Q: The target is a DUF4189 domain-containing protein from Stenotrophomonas, possibly just one domain: MGCAPIPGASSGGAAQQSPPPPPQPTGEWIKTWGGIAVSASTSDAGVSTGHRSKKEAERKAVSECAASGASDCKVSMTYFNQCVSWVIPSGRTGNGLSGIGTGPTPGDAERAAQGVCKNDKPGACAPVYANCTEPLFRKY

The starting nanobody, numbered sequentially rather than by an antibody scheme: QVQLVETGGGLVQPGGSLRLSCTASGFGQLPLFLTWYRQAPGKQRELVAVITRSGDDQNYTDSVRGRFTISRDNTKNMVYLQMNSLKPEDTAVYYCNVFQRGSWGQGTQVTVSS

A model of the two together, with the target as the first chain:
Amino acid sequence: MGCAPIPGASSGGAAQQSPPPPPQPTGEWIKTWGGIAVSASTSDAGVSTGHRSKKEAERKAVSECAASGASDCKVSMTYFNQCVSWVIPSGRTGNGLSGIGTGPTPGDAERAAQGVCKNDKPGACAPVYANCTEPLFRKY
Amino acid sequence: QVQLVETGGGLVQPGGSLRLSCTASGFGQLPLFLTWYRQAPGKQRELVAVITRSGDDQNYTDSVRGRFTISRDNTKNMVYLQMNSLKPEDTAVYYCNVFQRGSWGQGTQVTVSS
């Protein structure tokens, strides 16, 4: 930023110049949201990402979940400016517990999801969805 | 009545390729996640690949990543699994399914042998 150079002498003007104004921000960082909705009755789901508001992320996730006809879709998770991971039991469908986790990195999110998941065979649960949202820069 | 029918299996040499197809009927619109599982002789069924309705999100078990590609055609309610660089350990019955559904089709046999 600003040097304070000694300007070349102004030969004629006695006008006093005011300092330049400080730099103004050229934009702002805004949150981007994702969401996950699930139907307890049908086991269907919806996901959303990249939305500028929590409510939009929720609405899109519920809408996607309901697209195949489920009437009981409910938001299970929302997140912003971070990663999500969804893992499921890797063996036979119908046993065990799925896990959804978040964290600052994909690895952190999966570790959190694996900690919730109860697999239906030895070993780790299987990842089925992962995503990260990042701040969006909006110019003024 | 919801049905999923797998086709495209067969006998292939190591290094070969196969494309599996899954025809889904009885759905109005398919659920978000469509999956392929496989079951090798004497093993429990395992997840192989998953794809979301938009097709933008895909995931694979580590042993097939880079070799298998899942895809879907929502206008025909079909799911595909392109299998390249096949190895003997890929020998299994392959099943398609919708996310977390407990019923299974007949599957399609893939055998990789010289």
């Amino acid at each position: 930023m600003g040097c304070a150079p000694i300007p070349g002498a102004s030969s004629g003007g006695a006008a006093q110049q005011s300092p330049p104004p400080p730099p103004q921000p050229t934009g702002e960082w805004i949150k981007t949201w994702g969401g996950i909705a699930v139907s307890a009755s049908t086991s269907d789901a919806g996901v959303s990402t990249g939305h500028r508001s929590k409510k939009e992320a929720e609405r899109k996730a519920v809408s996607e979940c309901a697209a195949s006809g489920a009437s009981d879709c409910k938001v299970s998770m929302t997140y912003f400016n971070q990663c999500v991971s969804w893992v499921i039991p890797s063996g036979r469908t119908g046993n065990g517990l799925s896990g959804i986790g978040t964290g600052p990195t994909p690895g952190d999110a999966e570790r959190a999801a694996q900690g919730v998941c109860k697999n239906d065979k030895p070993g780790a649960c299987a990842p089925v969805y992962a995503n990260c949202t990042e701040p969006l820069f909006r110019k003024y | 009545q919801v049905q999923l029918v797998e086709t495209g299996g067969g006998l292939v040499q190591p290094g070969g390729s196969l494309r599996l197809s899954c025809t889904a009927s009885g759905f109005g619109q398919l659920p978000l996640f469509l999956t392929w599982y496989r079951q090798a002789p004497g093993k429990q069924r395992e997840l192989v690949a998953v794809i979301t309705r938009s097709g933008d999100d895909q995931n694979y078990t580590d042993s097939v990543r880079g070799r298998f590609t899942i895809s879907r055609d929502n206008t025909k309610n079909m799911v595909y699994l392109q299998m390249n660089s096949l190895k003997p350990e890929d020998t299994a019955v392959y099943y398609c399914n919708v996310f977390q559904r407990g019923s299974w089709g007949q599957g399609t046999q893939v055998t990789v042998s010289s």

All structures and binding changes here are computed predictions, not measurements.

The first design is T52V+F99Y. The binder's Thr52 grazes target Tyr129, and its Phe99 rests against target Trp86 and Ile88. Would it hold the target more firmly than the starting reference?

A: No, less firmly, the prediction says. Val52 only brushes target Val128. Tyr99 keeps Ile88 and hydrogen-bonds to target Ser98 but loses Trp86, possibly a poor trade, though either change could be responsible.

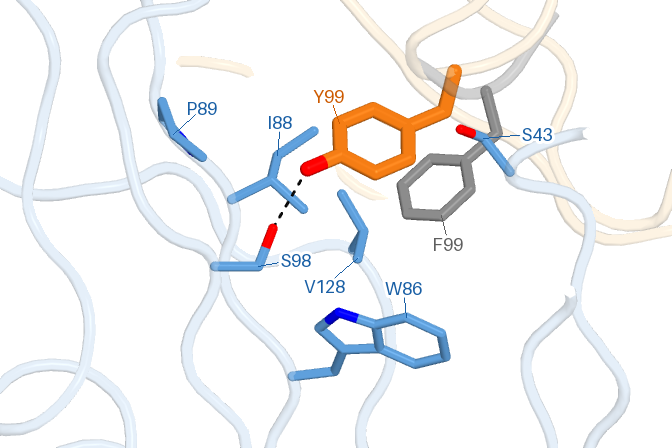
F99Y near target Trp86, Ile88 and Ser98, with the old side chain gray, the new one orange and target residues blue. These views use one predicted model apiece and draw its polar contacts as dashes; some don't hold up in repeat predictions, and the text doesn't count them.

Q: In CDR1, Gln29 touches target Ala67, and Phe33 meets target Trp86 and Tyr129. Does Q29V+F33W enhance affinity?

A: No, predicted affinity is greatly diminished, and the binder has no reliable placement. Tryptophan may be too bulky beside those target rings, but its effect is not isolated.

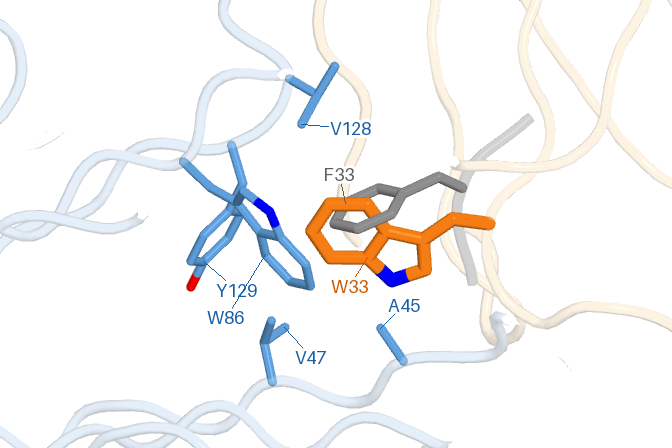
F33W near target Trp86 and Tyr129.

Q: Leu30 skims target Ser68, and Gln100 in CDR3 hydrogen-bonds to target Ser98. Is L30I+Q100K expected to keep, gain or lose binding?

A: It is likely to lose binding, and its position becomes uncertain. One possibility is that lysine's positive charge sits badly near target Arg92.

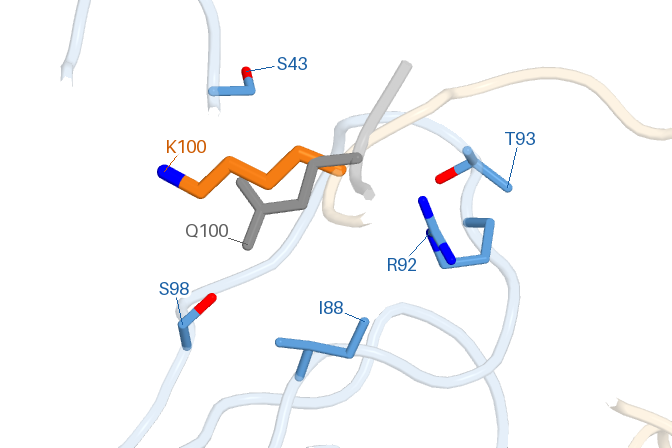
Q100K near target Arg92 and Ser98.

Q: Leu32 lies along target Ala45, Gly46, Val47 and Glu64, its backbone hydrogen-bonded to target Asp44. Arg53 in CDR2 forms a salt bridge and a hydrogen bond with Glu64. Would L32E+R53E+F99L, which also removes the ring against target Trp86 and Ile88, grip more firmly?

A: No, far less firmly in the model, with no dependable arrangement. Both new glutamates would face an acidic patch, so repulsion is plausible, and losing the ring may add to it.

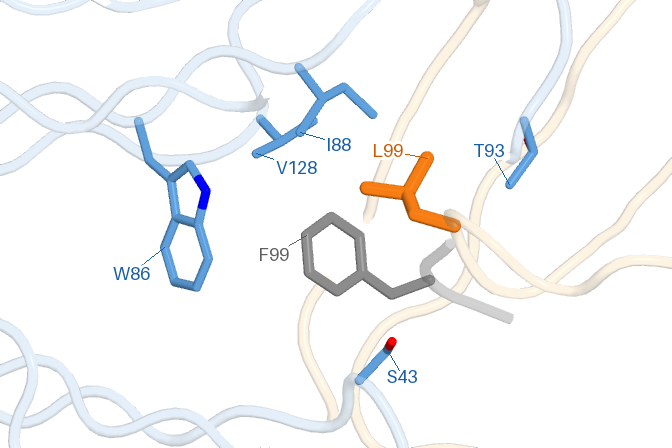
F99L near target Trp86 and Ile88, with the variant laid onto the earlier design's pose.

Q: Q29N+F33V+F99S shortens the residue touching target Ala67 and replaces both phenylalanines beside target Trp86. Is affinity enhanced?

A: No, computed affinity drops sharply and the docking is unresolved. Valine and serine probably leave much of that hydrophobic surface uncovered.

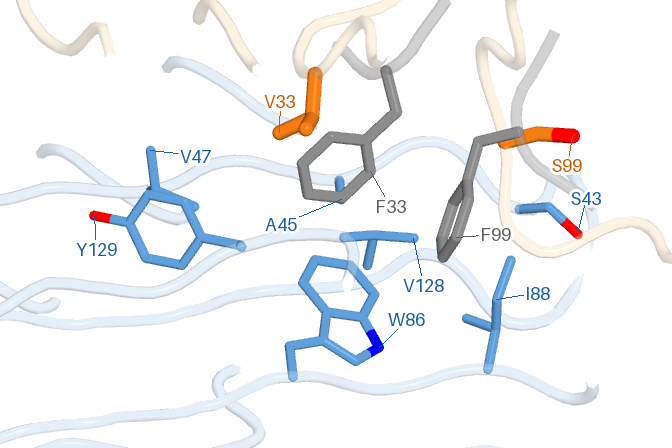
F33V+F99S near target Trp86, Ile88 and Tyr129.

Q: What is expected of Q100L alone, replacing the glutamine bonded to target Ser98?

A: It is likely to keep about the same binding, so the reference stands. Leu100 leans on target Ser43 and makes a backbone hydrogen bond with it, perhaps offsetting the lost bond.

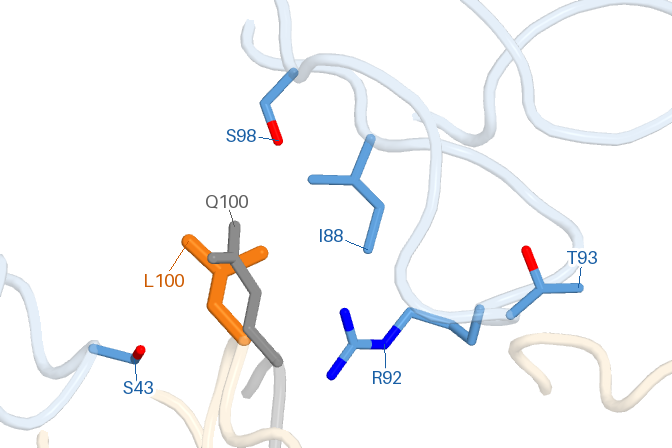
Q100L near target Ser43 and Ser98.

Q: Would L30F+F33I hold more firmly, given Leu30's faint contact with target Ser68 and Phe33's place against target Trp86 and Tyr129?

A: No, the predicted hold is much weaker, with no trustworthy pose. Isoleucine is hydrophobic but may be no substitute for a flat ring, although Phe30 could also contribute.

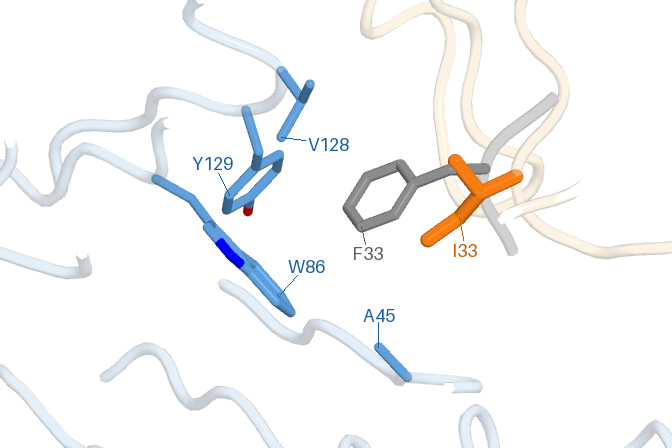
F33I near target Trp86 and Tyr129, with the variant laid onto the earlier design's pose.

Q: Pro31 touches target Asp44, Val50 touches target Val128, and Arg101 has no lasting partner. Does P31H+V50M+R101S enhance affinity?

A: No, modelled affinity falls steeply and the binder finds no clear seat. Methionine might crowd Val128, but there are no reliable contacts to explain the loss.

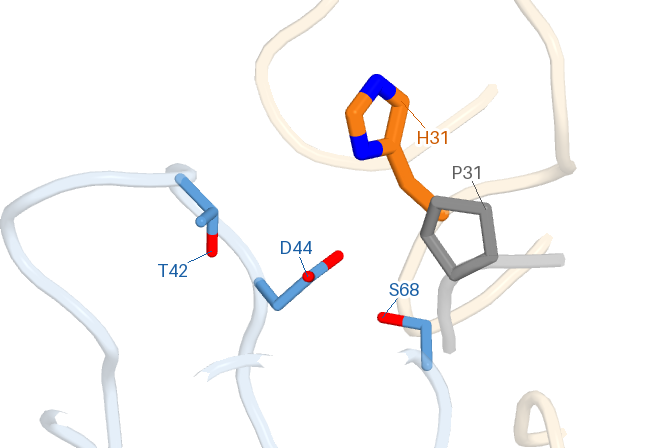
P31H near target Thr42, Asp44 and Ser68.

Q: Asp57 rests on target Tyr129, Gln100 bonds to target Ser98, and Gly102 makes no steady contact. Should D57S+Q100L+G102L keep, gain or lose binding?

A: It is likely to gain binding, and becomes the reference. Ser57 stays on Tyr129. Leu100 meets target Ser43 and Ile88, with a backbone hydrogen bond to target Arg92. Leu102 reaches target Arg92 and Gly94, and Phe99 adds target Val128. The broader CDR3 contact may help, but since Q100L alone is neutral, the gain seems to need at least one other change.

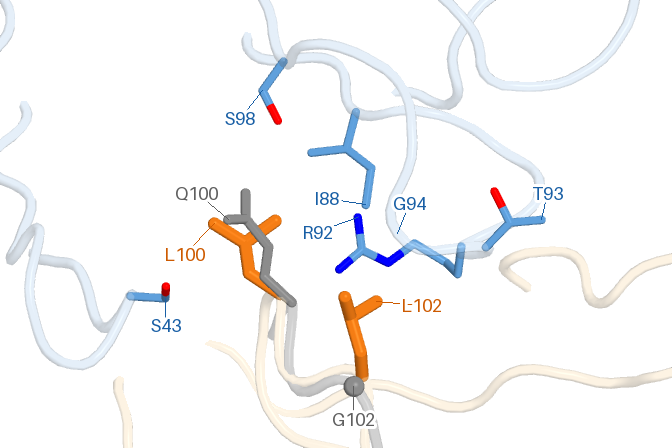
Q100L+G102L near target Ser43, Ile88, Arg92 and Gly94.

Q: In this reference, Phe33 sits against target Ala45, Trp86 and Tyr129. Would F33P hold more firmly?

A: No, far less firmly by prediction, and no convincing complex forms. This single change shows that position 33 matters. Proline removes the aromatic ring and constrains the backbone, and either could disrupt the fit.

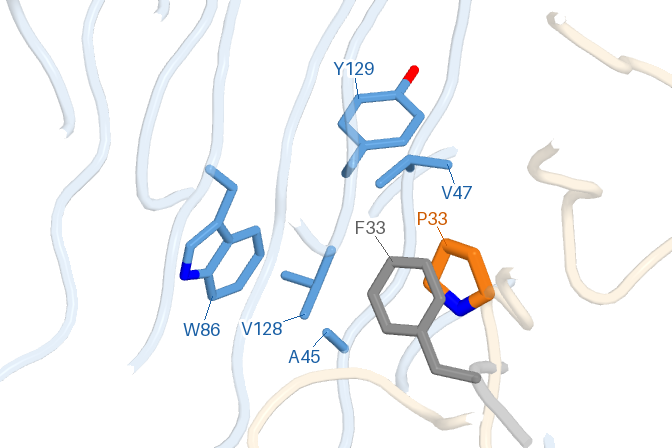
F33P near target Ala45, Trp86 and Tyr129.

Q: Arg53 forms a salt bridge with target Glu64. Does R53K enhance affinity?

A: No, predicted affinity is diminished. Lys53 only grazes target Glu64 and Ala67, and binder Asn59 loses contact with target Val128. Positive charge alone apparently does not secure a good fit here.

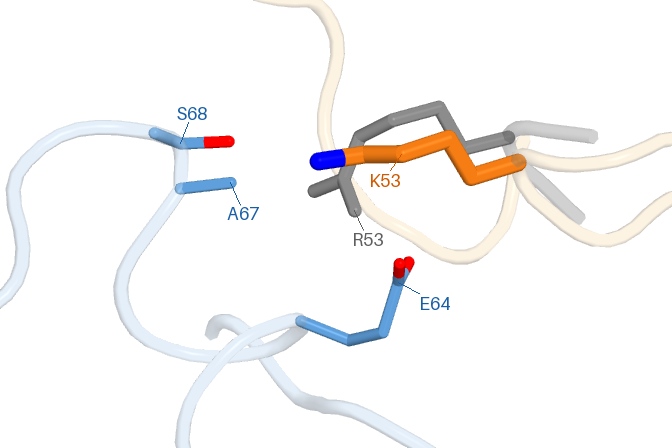
R53K near target Glu64 and Ala67.

Q: Leu32 follows the target strand from Asp44 to Val47, while Leu100 contacts target Ser43, Ile88 and Arg92. What is the expectation for L32I+L100V?

A: It is likely to lose a great deal of binding, with its placement left in doubt. Both new side chains branch close to the backbone, which may hinder close approach to the target.

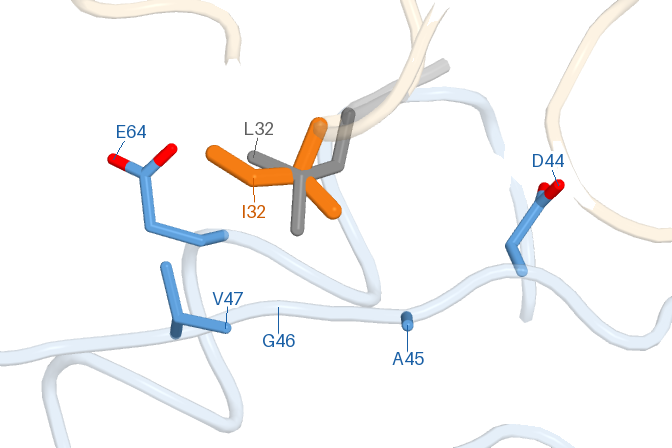
L32I near target Asp44, Ala45, Gly46 and Val47.

Q: Pro31 lies against target Asp44. Would P31R give a firmer hold?

A: No, the computed hold is about as firm as before, and the change is not kept. Arg31 forms a salt bridge with Asp44 and a hydrogen bond to the backbone of target Thr42. The cost of taking a flexible, charged side chain out of water may cancel those gains.

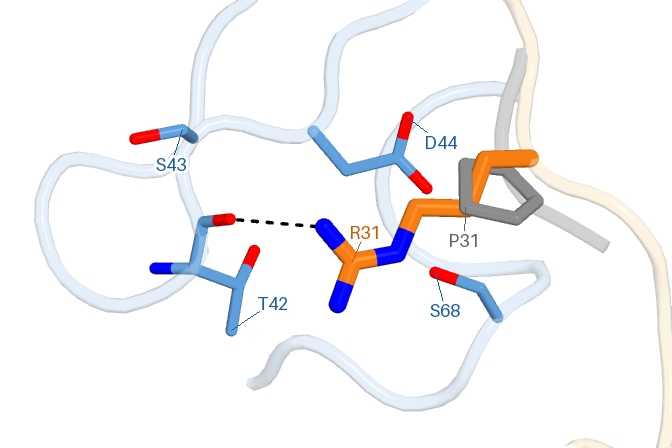
P31R near target Thr42 and Asp44.

Q: V50L+R53W alters the valine on target Val128 and the arginine paired with target Glu64. Is affinity enhanced over the reference?

A: No, it is predicted to be much diminished, without a settled binding position. Added bulk at either CDR2 site could be the cause.

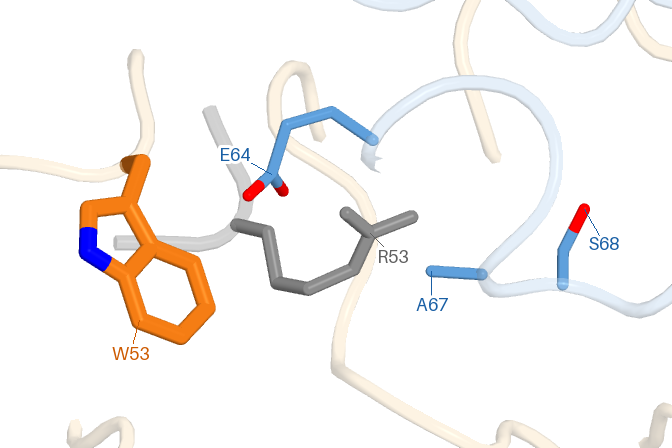
R53W near target Glu64, Ala67 and Ser68.

Q: Gln29 touches target Ala67, and Pro31 touches target Asp44. Is Q29F+P31D expected to keep, gain or lose binding?

A: A large loss is likely, and the model cannot place the binder with confidence. Asp31 may repel Asp44, whereas arginine is tolerated there, but Phe29 could share the blame.

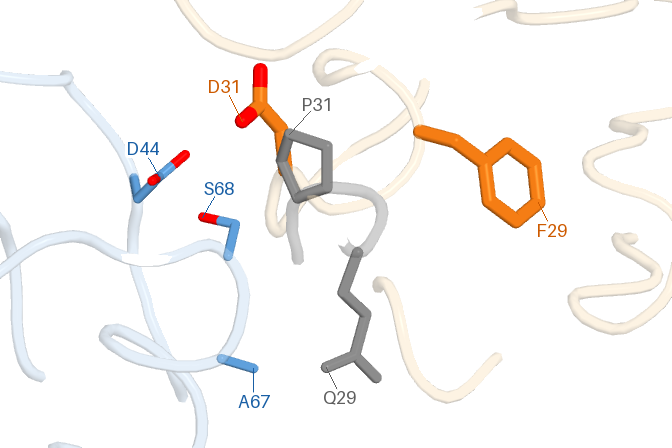
Q29F+P31D near target Asp44, Ala67 and Ser68.

Q: Leu32 runs along target Asp44 to Val47, Phe99 covers target Ala45, Trp86, Ile88 and Val128, and Leu102 meets target Arg92 and Gly94. Would L32I+F99I+L102G bind more firmly?

A: No, less firmly in the prediction. Ile32 retains only Val47, Ile99 only Val128, and Gly102 nothing steady. Phe33 picks up Val47, and Leu100's backbone bond shifts from Arg92 to target Ser43. The overall thinning of contact probably explains the loss.

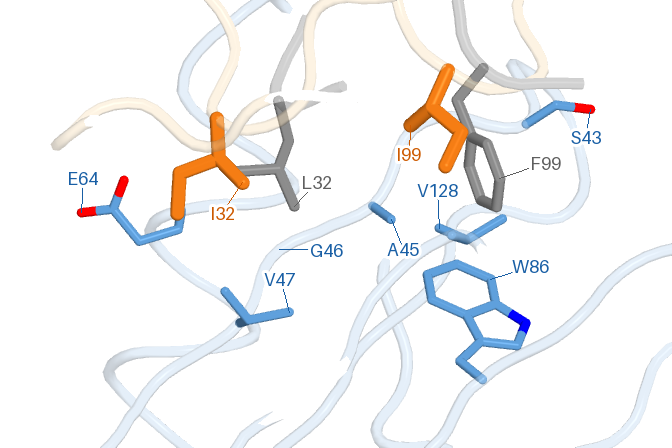
L32I+F99I near target Val47, Trp86 and Val128.

Q: L32Y+L102D replaces the leucine along target Asp44 to Val47 and the one against target Arg92 and Gly94. Does it enhance affinity?

A: Yes, predicted affinity is greatly enhanced, and this becomes the reference. Tyr32 loses the backbone bond to Asp44 but spans target Ala45, Gly46, Val47 and Glu64. Phe33 gains Val47, and framework Leu47 gains target Ile88. Asp102 has no steady contact, though its charge could complement nearby Arg92. The tyrosine ring may seat CDR1 better, but neither change is tested alone.

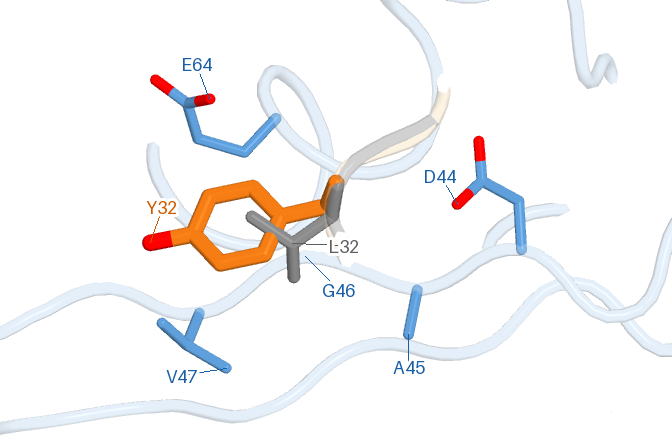
L32Y near target Ala45, Gly46, Val47 and Glu64.

Q: Here Arg53 has a salt bridge to target Glu64 and a hydrogen bond to its backbone. Is R53P expected to keep, gain or lose binding?

A: It is likely to gain binding, and is carried forward. Pro53 simply rests against Glu64, so the salt bridge is dispensable in this background. CDR1 rearranges: Pro31 trades target Asp44 for Ala67, and Tyr32 trades target Gly46 and Val47 for Asp44 and Ser68. A compact, rigid proline may steady CDR2 and make room for that shift.

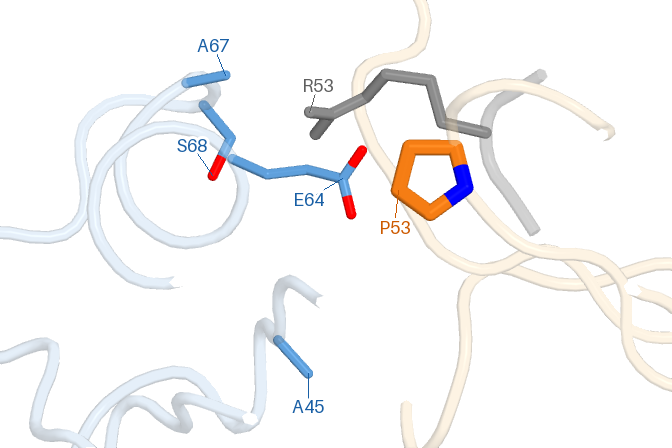
R53P near target Glu64, Ala67 and Ser68.

Q: Which design is best overall?

A: The one carrying L32Y+R53P+D57S+Q100L+L102D, where position 102 starts as glycine. It is predicted to bind far better than the start, with a confidently modelled interface: QVQLVETGGGLVQPGGSLRLSCTASGFGQLPYFLTWYRQAPGKQRELVAVITPSGDSQNYTDSVRGRFTISRDNTKNMVYLQMNSLKPEDTAVYYCNVFLRDSWGQGTQVTVSS

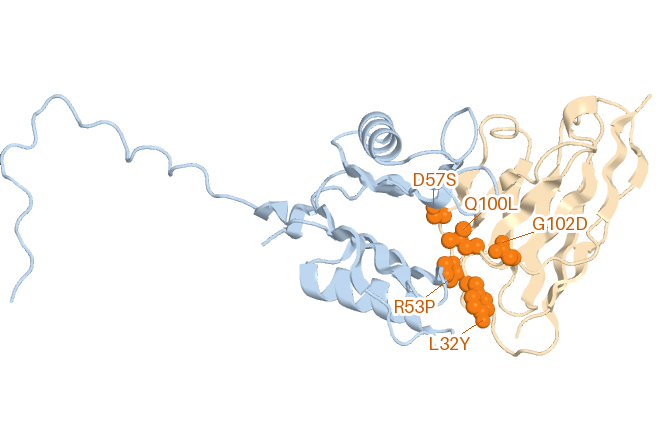
The whole final complex, with the target pale blue, the binder pale orange and side chains that differ from the start as orange spheres.

Q: What does this target want from a binder?

A: The predictions favor phenylalanines at binder positions 33 and 99, covering the hydrophobic strands around target Trp86, Ile88 and Val128. Every design replacing either fares worse, though only F33P does so in isolation. Binder Val50, Thr52, Ser57 and Asn59 extend this contact along target Pro127 to Tyr129.

Near target Asp44 and the helix bearing Glu64, the predictions favor tyrosine at binder position 32 and, alongside it, proline at 53. Position 31 accepts proline or arginine. In CDR3, the best design has Leu100 against target Ser43 and Asp102 forming a salt bridge with target Arg92, which also meets the backbone of binder Arg101 and framework Tyr37 and Trp104.

The predictions discourage proline at 33 and lysine at 53. More tentatively, since these changes come in combinations, they discourage acidic residues facing target Asp44 and Glu64, isoleucine at 32 and larger side chains at 50. Fit appears to matter more than added polar bonds, as a new salt bridge at 31 brings no predicted gain and the best design does without the one at 53.